Target, the immunity protein Imm1 from Planctomycetaceae (possibly a single domain of it): MEQMFLIMLPGNGYKAEKLRVAKLSLSEARSIVEKLTGEFCEGIYANLFDDNEDYVNILGGHEGKYVCTYNTLMEGSLFVYRPGCSTMSPKDERVSINESDYYPPEVIVDAETAAQLLYEFIRQGNIPDGFNWHE

Starting binder, a 120-residue nanobody: QVQLQESGGGLVQPGGSLRLSCAASGSFGFFVREGWYRQAPGKQREQVATIFDEDMIIYADSVKGRFTISRDNAKNTVYLQMNSLKPEDTAVYYCNARFLGPNLNAFDSWGQGTQVTVSS

Predicted starting complex, target first:
């Protein structure tokens, strides 16, 4: 049976666009991630449509800066960290990923990383290997 | 931020009925999923019933045909009608909701839980 995924991404104003897909190419994932330039909706949400309590969030996109998380209902969130990093810096070292949200630089990744995460998640339906996951 | 307020728990005899309510309040953008979980002492929390945005509903096998989940979108309230209650339904029942904020950042919120006790 083919697995279906729900992807929610920016639309006009406060409306989000919903996509239901069984698979996604890397180039399609890149295009979706790079649409994050919005005034109102600056993120992507994705989950396995019918029974998965886990989800991926990709936030930001302003100036090519993203924060990526994998989230479980019972166990909380993991962030993709830059290589060689595993903890967040003190609060005074925050970087903007949009006009309202700031994050430590250790969890700021580029569009290629965000697109690869989305691609791999849609392919597998669970937390993808090959990313530097930490709390 | 979303806050969940549960009501409707209590003590009931076997074969009886209860209706649980979970009202959501606060600032949120889009509904993703909402439902009920339960946890008996010494057991893992288990899904009871979940309703999704597209009217997809999932029930645990142990409650199919006895429990009905529904959602009043105008009131942001989810209901669990529990009929033909059995002693093994005794547990703390938790409301859970997933919403997306304006930035499509997702939040899972939990209620504090309401006790359902089924005994003679």
């Amino acid at each position: 049976m083919e697995q279906m995924f729900l992807i929610m991404l920016p639309g006009n104003g406060y409306k989000a666009e919903k996509l239901r897909v069984a698979k996604l190419s890397l180039s399609e994932a890149r295009s979706i991630v790079e649409k994050l330039t919005g005034e109102f909706c600056e993120g992507i949400y994705a989950n396995l449509f019918d029974d998965n309590e886990d989800y991926v969030n990709i936030l930001g996109g302003h100036e090519g800066k993203y924060v990526c998380t994998y989230n479980t209902l019972m166990e909380g969130s993991l962030f993709v960290y830059r290589p060689g990093c595993s903890t967040m810096s003190p609060k005074d070292e925050r970087v903007s990923i949009n006009e309202s949200d700031y994050y430590p630089p250790e969890v700021i990744v580029d569009a290629e990383t965000a697109a690869q995460l989305l691609y791999e998640f849609i392919r597998q339906g669970n937390i993808p290997d090959g990313f530097n996951w930490h709390e | 931020q979303v806050q969940l307020q549960e009501s409707g728990g209590g003590l009931v005899q076997p074969g009886g009925s209860l209706r649980l309510s979970c009202a959501a309040s606060g600032s949120f953008g889009f509904f993703v999923r909402e439902g009920w979980y339960r946890q008996a002492p010494g057991k893992q929390r288990e899904q009871v019933a979940t309703i999704f945005d597209e009217d997809m509903i999932i029930y645990a096998d142990s409650v199919k045909g006895r429990f009905t989940i529904s959602r009043d979108n105008a009131k942001n309230t989810v209901y669990l009608q529990m009929n033909s209650l059995k002693p093994e339904d005794t547990a703390v029942y938790y409301c859970n909701a997933r919403f997306l904020g304006p930035n499509l950042n997702a939040f899972d919120s939990w209620g504090q839980g309401t006790q359902v006790t089924v005994s003679s």

The site lay mostly on target strands. The binder's CDR3 covered target Met8, Tyr45, Tyr55 and Asn57, CDR1 reached target Ala16, Tyr45 and Glu53, and CDR2 met target Lys18 and Phe49. Framework residues leaned on target Leu73 and Met74. Numbering is sequential along each chain rather than by an antibody scheme.

All structures and changes in binding came from computation, and none was measured.

## Trial 1: Leu100Ile

Leu100Ile in CDR3 reduced predicted binding, so the starting design remained the incumbent. Leucine had rested against target Met8 and Tyr45, whereas isoleucine found no steady partner, and binder contacts with target Ala16, Leu73 and Met74 also slipped. Both side chains are hydrophobic, so branching closer to the backbone probably spoiled the fit.

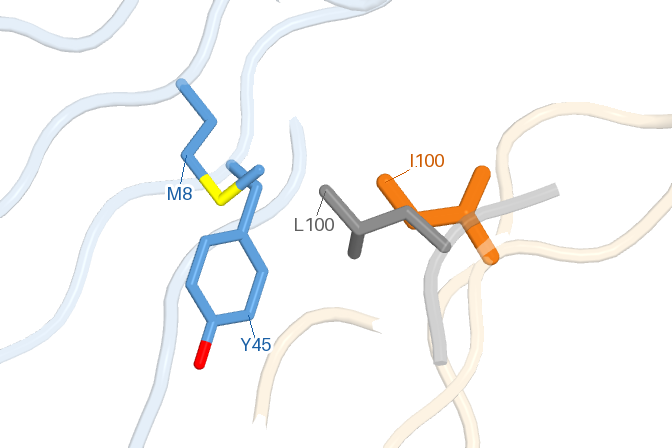
Leu100Ile, with the old side chain in gray, the new one in orange, and target Met8 and Tyr45 in blue. The close-ups each come from a single predicted structure, whose polar contacts are dashed; a bond that most other predictions lack is treated as absent in the text.

## Trial 2: Arg98Phe

Arg98Phe in CDR3 was computed to be favorable and was carried forward. Arginine had hydrogen-bonded to target Tyr45 and the Glu53 backbone while lying against Tyr45 and Tyr55. Phenylalanine instead packed against target Asn52 and Leu73, and the pose shifted. Target Lys18 traded its salt bridge with binder Asp53 for a hydrogen bond to the Phe31 backbone, while binder Val32 and Phe52 reached target Met8 and Leu6, respectively. The benefit may have come from this wider reseating.

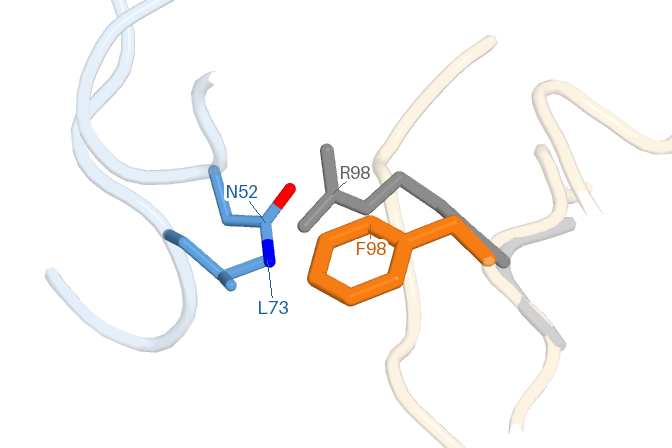
Arg98Phe beside target Asn52 and Leu73, with the old binder laid onto the new pose.

## Trial 3: Asn103Gly

With Asn103Gly in CDR3, the design ranked worse than the incumbent. Asparagine had only grazed target Asn57 and Leu59, and glycine made similarly faint contacts. The pose moved, giving binder Arg33 new hydrogen bonds but breaking the one between the binder's Phe31 backbone and target Lys18. Glycine may have loosened the loop without securing anything locally.

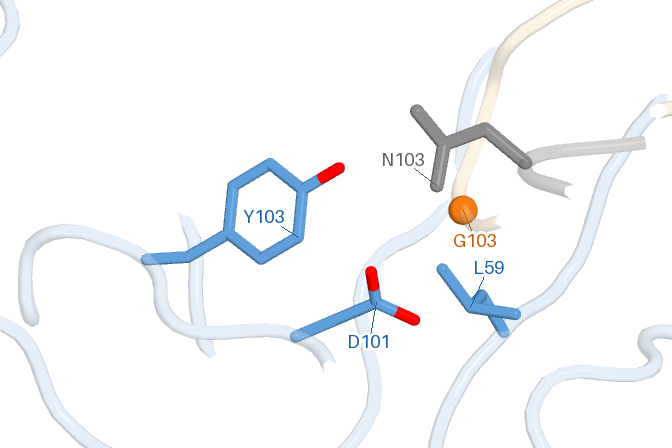
Asn103Gly with target Leu59, Asp101 and Tyr103.

## Trial 4: Arg33Tyr

The CDR1 variant Arg33Tyr was predicted to bind more weakly and was dropped. In the incumbent, arginine formed a salt bridge with target Asp50. Tyrosine hydrogen-bonded to and packed against target Asn52, which apparently did not repay the loss of a positive charge beside an acidic loop.

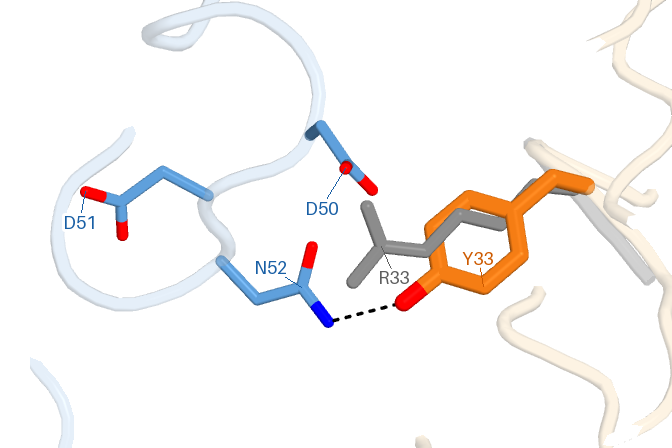
Arg33Tyr next to target Asp50, Asp51 and Asn52.

## Trial 5: Ala106Phe

Ala106Phe in CDR3 was computed to be strongly unfavorable. Alanine had sat against target Tyr55, close enough for its backbone to hydrogen-bond to that residue. The variant could not be placed reliably on the target, so its contacts were unknown, but a phenyl ring plausibly needed more room than this close approach allowed.

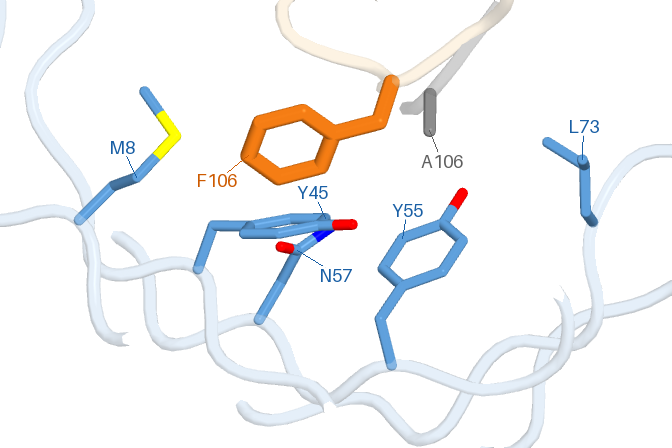
Ala106Phe laid onto the earlier design's pose, with target Met8, Tyr45, Tyr55, Asn57 and Leu73.

## Trial 6: Leu100Met

Predicted binding was greatly reduced by Leu100Met. The incumbent's leucine contacted target Met8 and Tyr45, and with methionine no dependable binding mode emerged. Taken with the isoleucine result, this suggested that the patch suited leucine's particular shape and that hydrophobicity alone was insufficient.

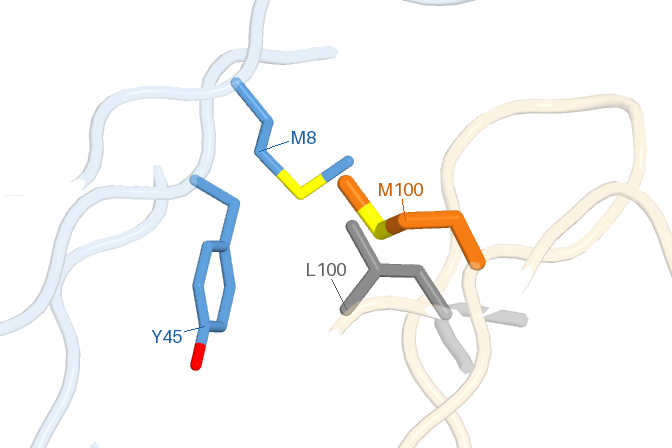
Leu100Met beside target Met8 and Tyr45.

## Trial 7: Phe30Trp/Val32Trp/Phe98Asn

Phe30Trp/Val32Trp/Phe98Asn ranked far worse, leaving the incumbent in place. In CDR1, Phe30 had touched target Ala16 and Val32 had covered target Met8 and Tyr45, while Phe98 in CDR3 lay on target Asn52 and Leu73. The variant's placement was uncertain. The tryptophans may have crowded the strand surface, but their effects could not be separated from each other or from the loss of the ring at position 98.

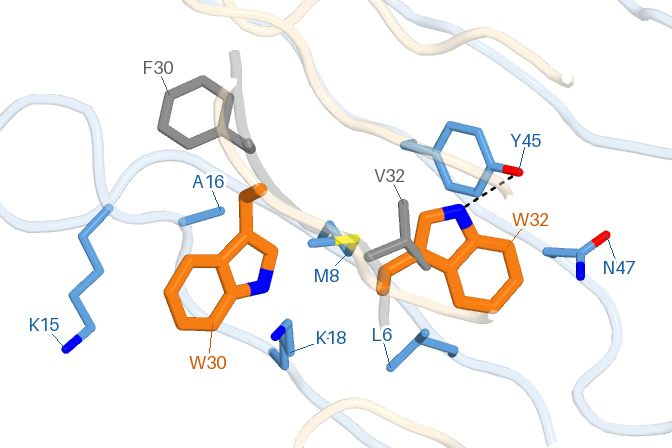
Val32Trp and Phe30Trp among target Leu6, Met8, Lys15, Ala16, Lys18, Tyr45 and Asn47.

## Trial 8: Pro102Arg

Pro102Arg in CDR3 improved predicted binding and joined Arg98Phe in the incumbent. Proline had brushed target Cys41, and arginine only skimmed target Phe40 and Cys41, so the contacts did not explain the gain. Releasing proline's backbone constraint was one possible cause.

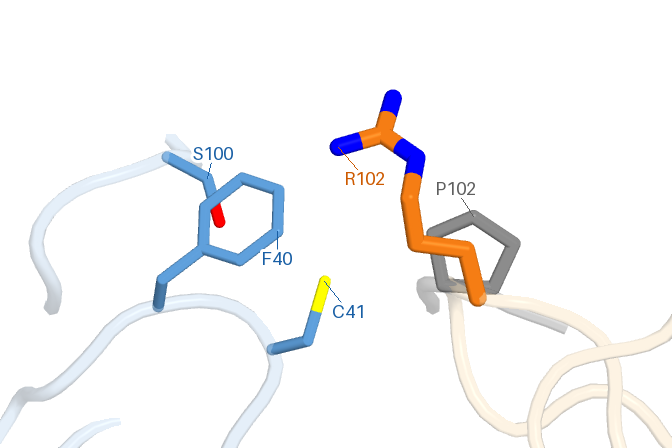
Pro102Arg near target Phe40, Cys41 and Ser100.

## Trial 9: Asn103Gly

Asn103Gly, now next to binder Arg102, ranked far worse than the incumbent. In place of asparagine's light touch on target Asn57 and Leu59, glycine made a backbone-to-backbone hydrogen bond with target Cys41. Packing changed elsewhere: binder Leu104 left target Gly43 and met Asn57, binder Phe98 left target Asn52 and met Tyr45, and binder Phe52 lost target Asp50. These exchanges did not obviously account for so large a penalty.

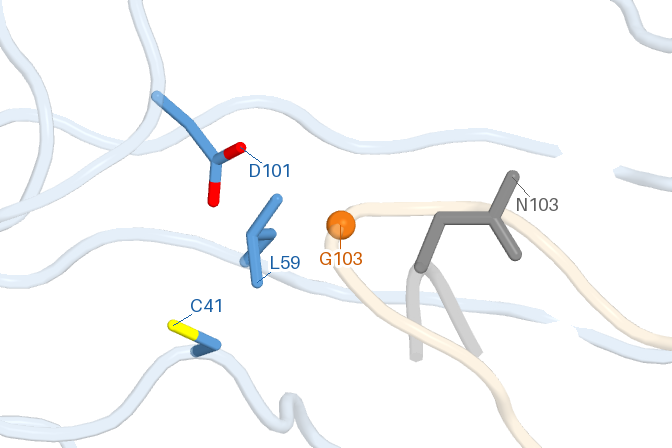
Asn103Gly with target Cys41, Leu59 and Asp101.

## Trial 10: Phe98Met/Leu104Gly/Asn105Arg

The CDR3 variant Phe98Met/Leu104Gly/Asn105Arg was predicted to bind more tightly and became the incumbent. In a shifted pose, Met98 lay against target Tyr45 and Tyr55 rather than Asn52 and Leu73. Gly104 gave up leucine's packing with target Gly43 and Leu59 but kept the backbone hydrogen bond to target Asn57. Where Asn105 had hardly engaged, Arg105 formed a salt bridge with target Asp101 and a hydrogen bond with target Tyr103.

Binder Phe30 also gained target Met8 and Cys41, while several contacts with target Asp50 disappeared. The new charge pair was an appealing explanation, but no substitution here was tested alone.

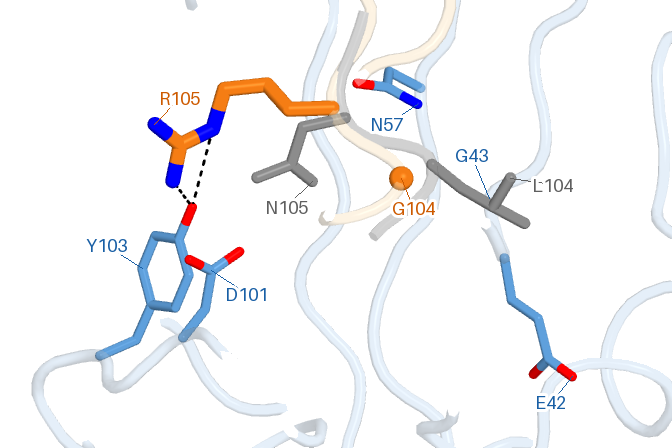
Leu104Gly and Asn105Arg with target Glu42, Gly43, Asn57, Asp101 and Tyr103, the old binder laid onto the new pose.

## Trial 11: Phe52Arg/Met98Tyr/Leu100Met

Together, Phe52Arg/Met98Tyr/Leu100Met were computed to be highly unfavorable. Phe52 in CDR2 had nestled among target Leu6, Asn47, Phe49 and Asn52, with binder Met98 on target Tyr45 and Tyr55 and binder Leu100 on target Met8. No trustworthy pose remained. Leu100Met had already been damaging alone in an earlier background, so little could be concluded about its companions.

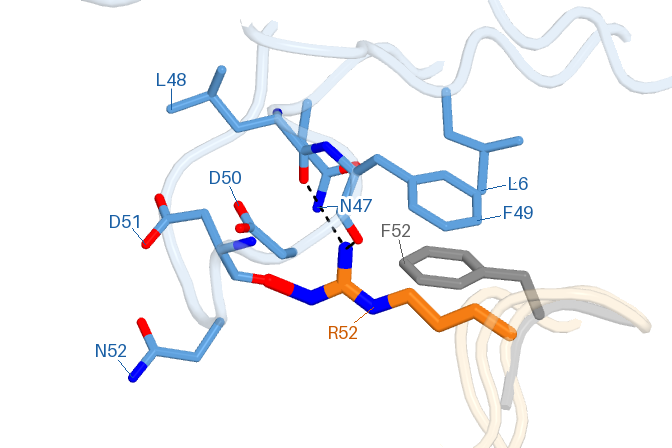
Phe52Arg with target Leu6 and the stretch from Asn47 to Asn52.

## Trial 12: Thr50Ser/Met56Leu/Leu100Gln

Thr50Ser/Met56Leu/Leu100Gln sharply reduced predicted binding. In CDR2, Ser50 turned a faint contact with target Asn52 into a hydrogen bond, and Leu56 kept target Arg20 and Phe49 but lost Lys18. In CDR3, Gln100 stayed on target Met8 and hydrogen-bonded to the target's Gly43 backbone.

The binder also lost the Phe31 backbone bond to target Lys18 and the Arg45 salt bridge to target Glu53. A polar amide on a hydrophobic patch may have been costly, as may the looser hold on Lys18, but the causes were not isolated.

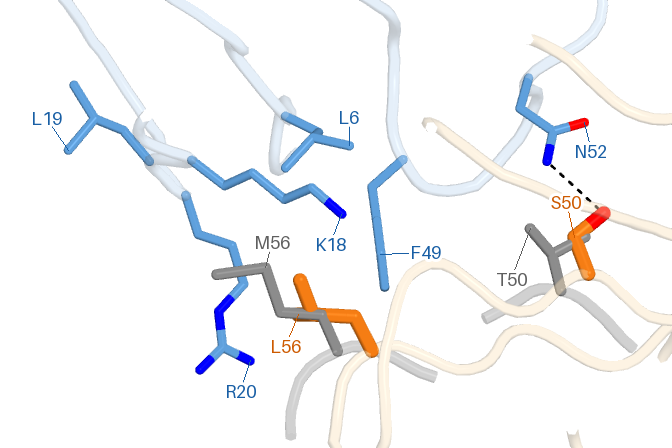
Met56Leu and Thr50Ser with target Leu6, Lys18, Leu19, Arg20, Phe49 and Asn52.

## Trial 13: Asn103Gly

Asn103Gly, this time beside binder Gly104 and Arg105, ranked better and was kept. Asparagine had packed against and hydrogen-bonded to target Asp101. Glycine gave that up, retained the backbone bond to target Asn98, and added a backbone-to-backbone bond with target Phe40. Binder Leu100 gained target Gly43, while binder Arg102 let go of target Cys41.

The remodelled loop may have been able to use glycine's backbone freedom in a way that the earlier loops, which carried Leu104 and Asn105, could not.

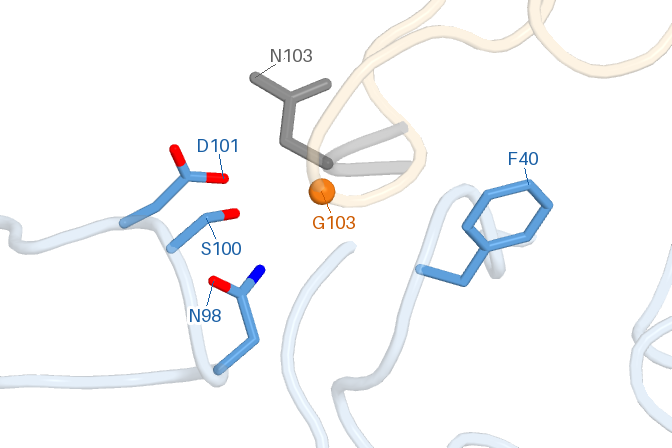
Asn103Gly with target Phe40, Asn98, Ser100 and Asp101.

## Trial 14: Phe52Lys

With Phe52Lys in CDR2, the nanobody was predicted to bind far more weakly. Lysine hydrogen-bonded to target Asn47 and the backbones of Leu48, Phe49 and Asp51, but of the ring's packing partners it kept only Phe49. Backbone bonds from binder positions 31, 32 and 52 to target Lys18 vanished. Even new salt bridges from binder Asp53 to target Lys18 and Arg20 did not compensate, suggesting that the ring helped seat both CDR1 and CDR2.

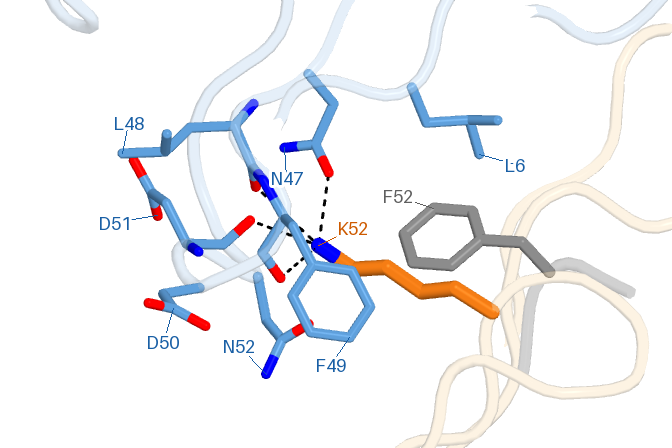
Phe52Lys with target Leu6 and the stretch from Asn47 to Asn52.

## Trial 15: Asp108Pro

Asp108Pro in CDR3 left predicted binding essentially unchanged, and the incumbent stayed. Either side chain packed against target Leu73, so the charge seemed dispensable. Binder Phe30 lost target Lys15 and binder Phe52 lost target Asn52, without an evident net cost.

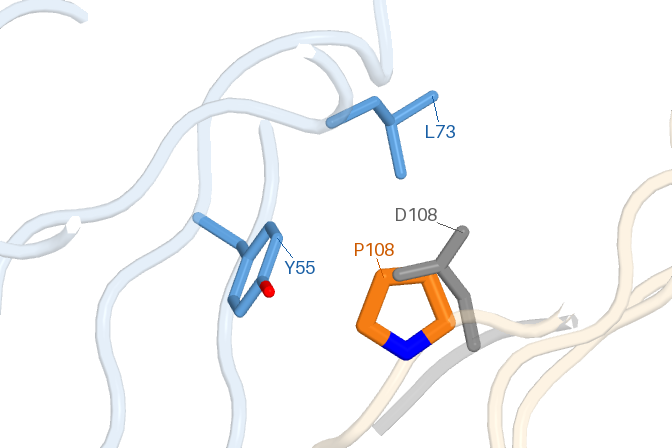
Asp108Pro beside target Tyr55 and Leu73.

## Trial 16: Ile57Leu

Ile57Leu in CDR2 ranked about level with the incumbent and was not adopted. Both isomers made only glancing contact with target Phe49, as might be expected of a tolerant edge position, although neighboring binder Met56 lost its contact with target Leu19.

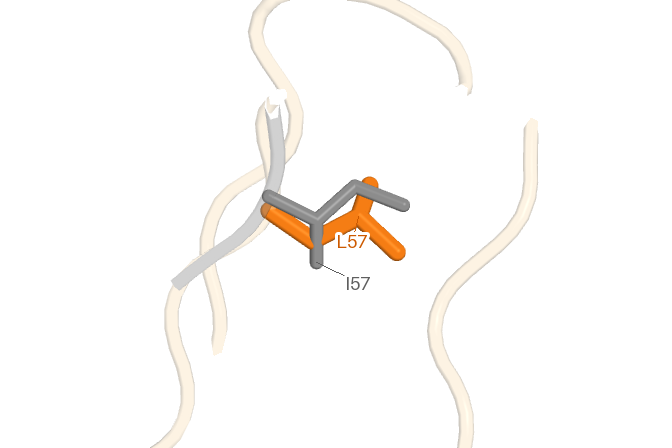
Ile57Leu, with no target residue near enough to be drawn.

## The resulting design

The best design was the one from trial 13, which ranked far better than the start. It carried Arg98Met/Pro102Arg/Asn103Gly/Leu104Gly/Asn105Arg, all in CDR3, and its interface was predicted with confidence.

Final sequence: QVQLQESGGGLVQPGGSLRLSCAASGSFGFFVREGWYRQAPGKQREQVATIFDEDMIIYADSVKGRFTISRDNAKNTVYLQMNSLKPEDTAVYYCNAMFLGRGGRAFDSWGQGTQVTVSS

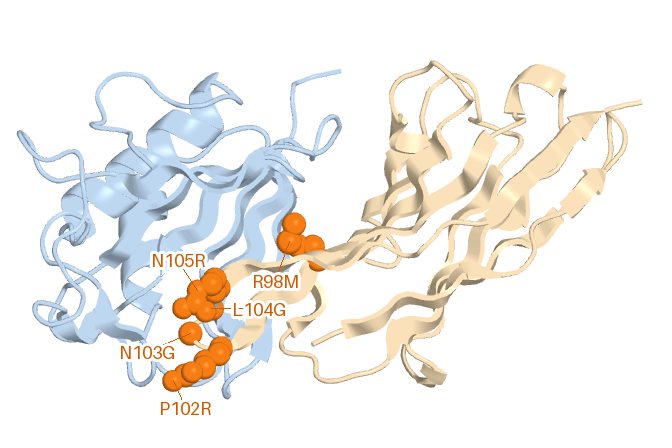
The whole final complex, with the target in pale blue, the binder in pale orange, and side chains that differ from the start as orange spheres.

## What this target wants

The predictions favored closely fitted hydrophobic side chains over the target's strands: binder Phe30, Val32 and Leu100 around target Met8, binder Met98 on target Tyr45 and Tyr55, and a small binder Ala106 against Tyr55. They also favored an aromatic ring at binder position 52, against target Leu6 and Phe49.

Around that core, the preferred model held target Lys18 through the binder backbone at positions 31, 32 and 52. Binder Arg33 hydrogen-bonded to target Tyr45 and Asn52, and binder Arg105 paired with target Asp101. In CDR3, arginine was preferred to proline at 102, and glycines at 103 and 104 offered backbone bonds to target Phe40, Asn98 and Asn57. Gly103 was favored only after positions 98, 104 and 105 had changed.

The predictions argued against bulk at binder position 106, lysine at 52, tyrosine at 33, and even conservative replacements of Leu100, whereas positions 57 and 108 tolerated the substitutions tried. Extra hydrogen bonds and salt bridges were a poor computed trade when the core packing and the backbone hold on target Lys18 were lost with them.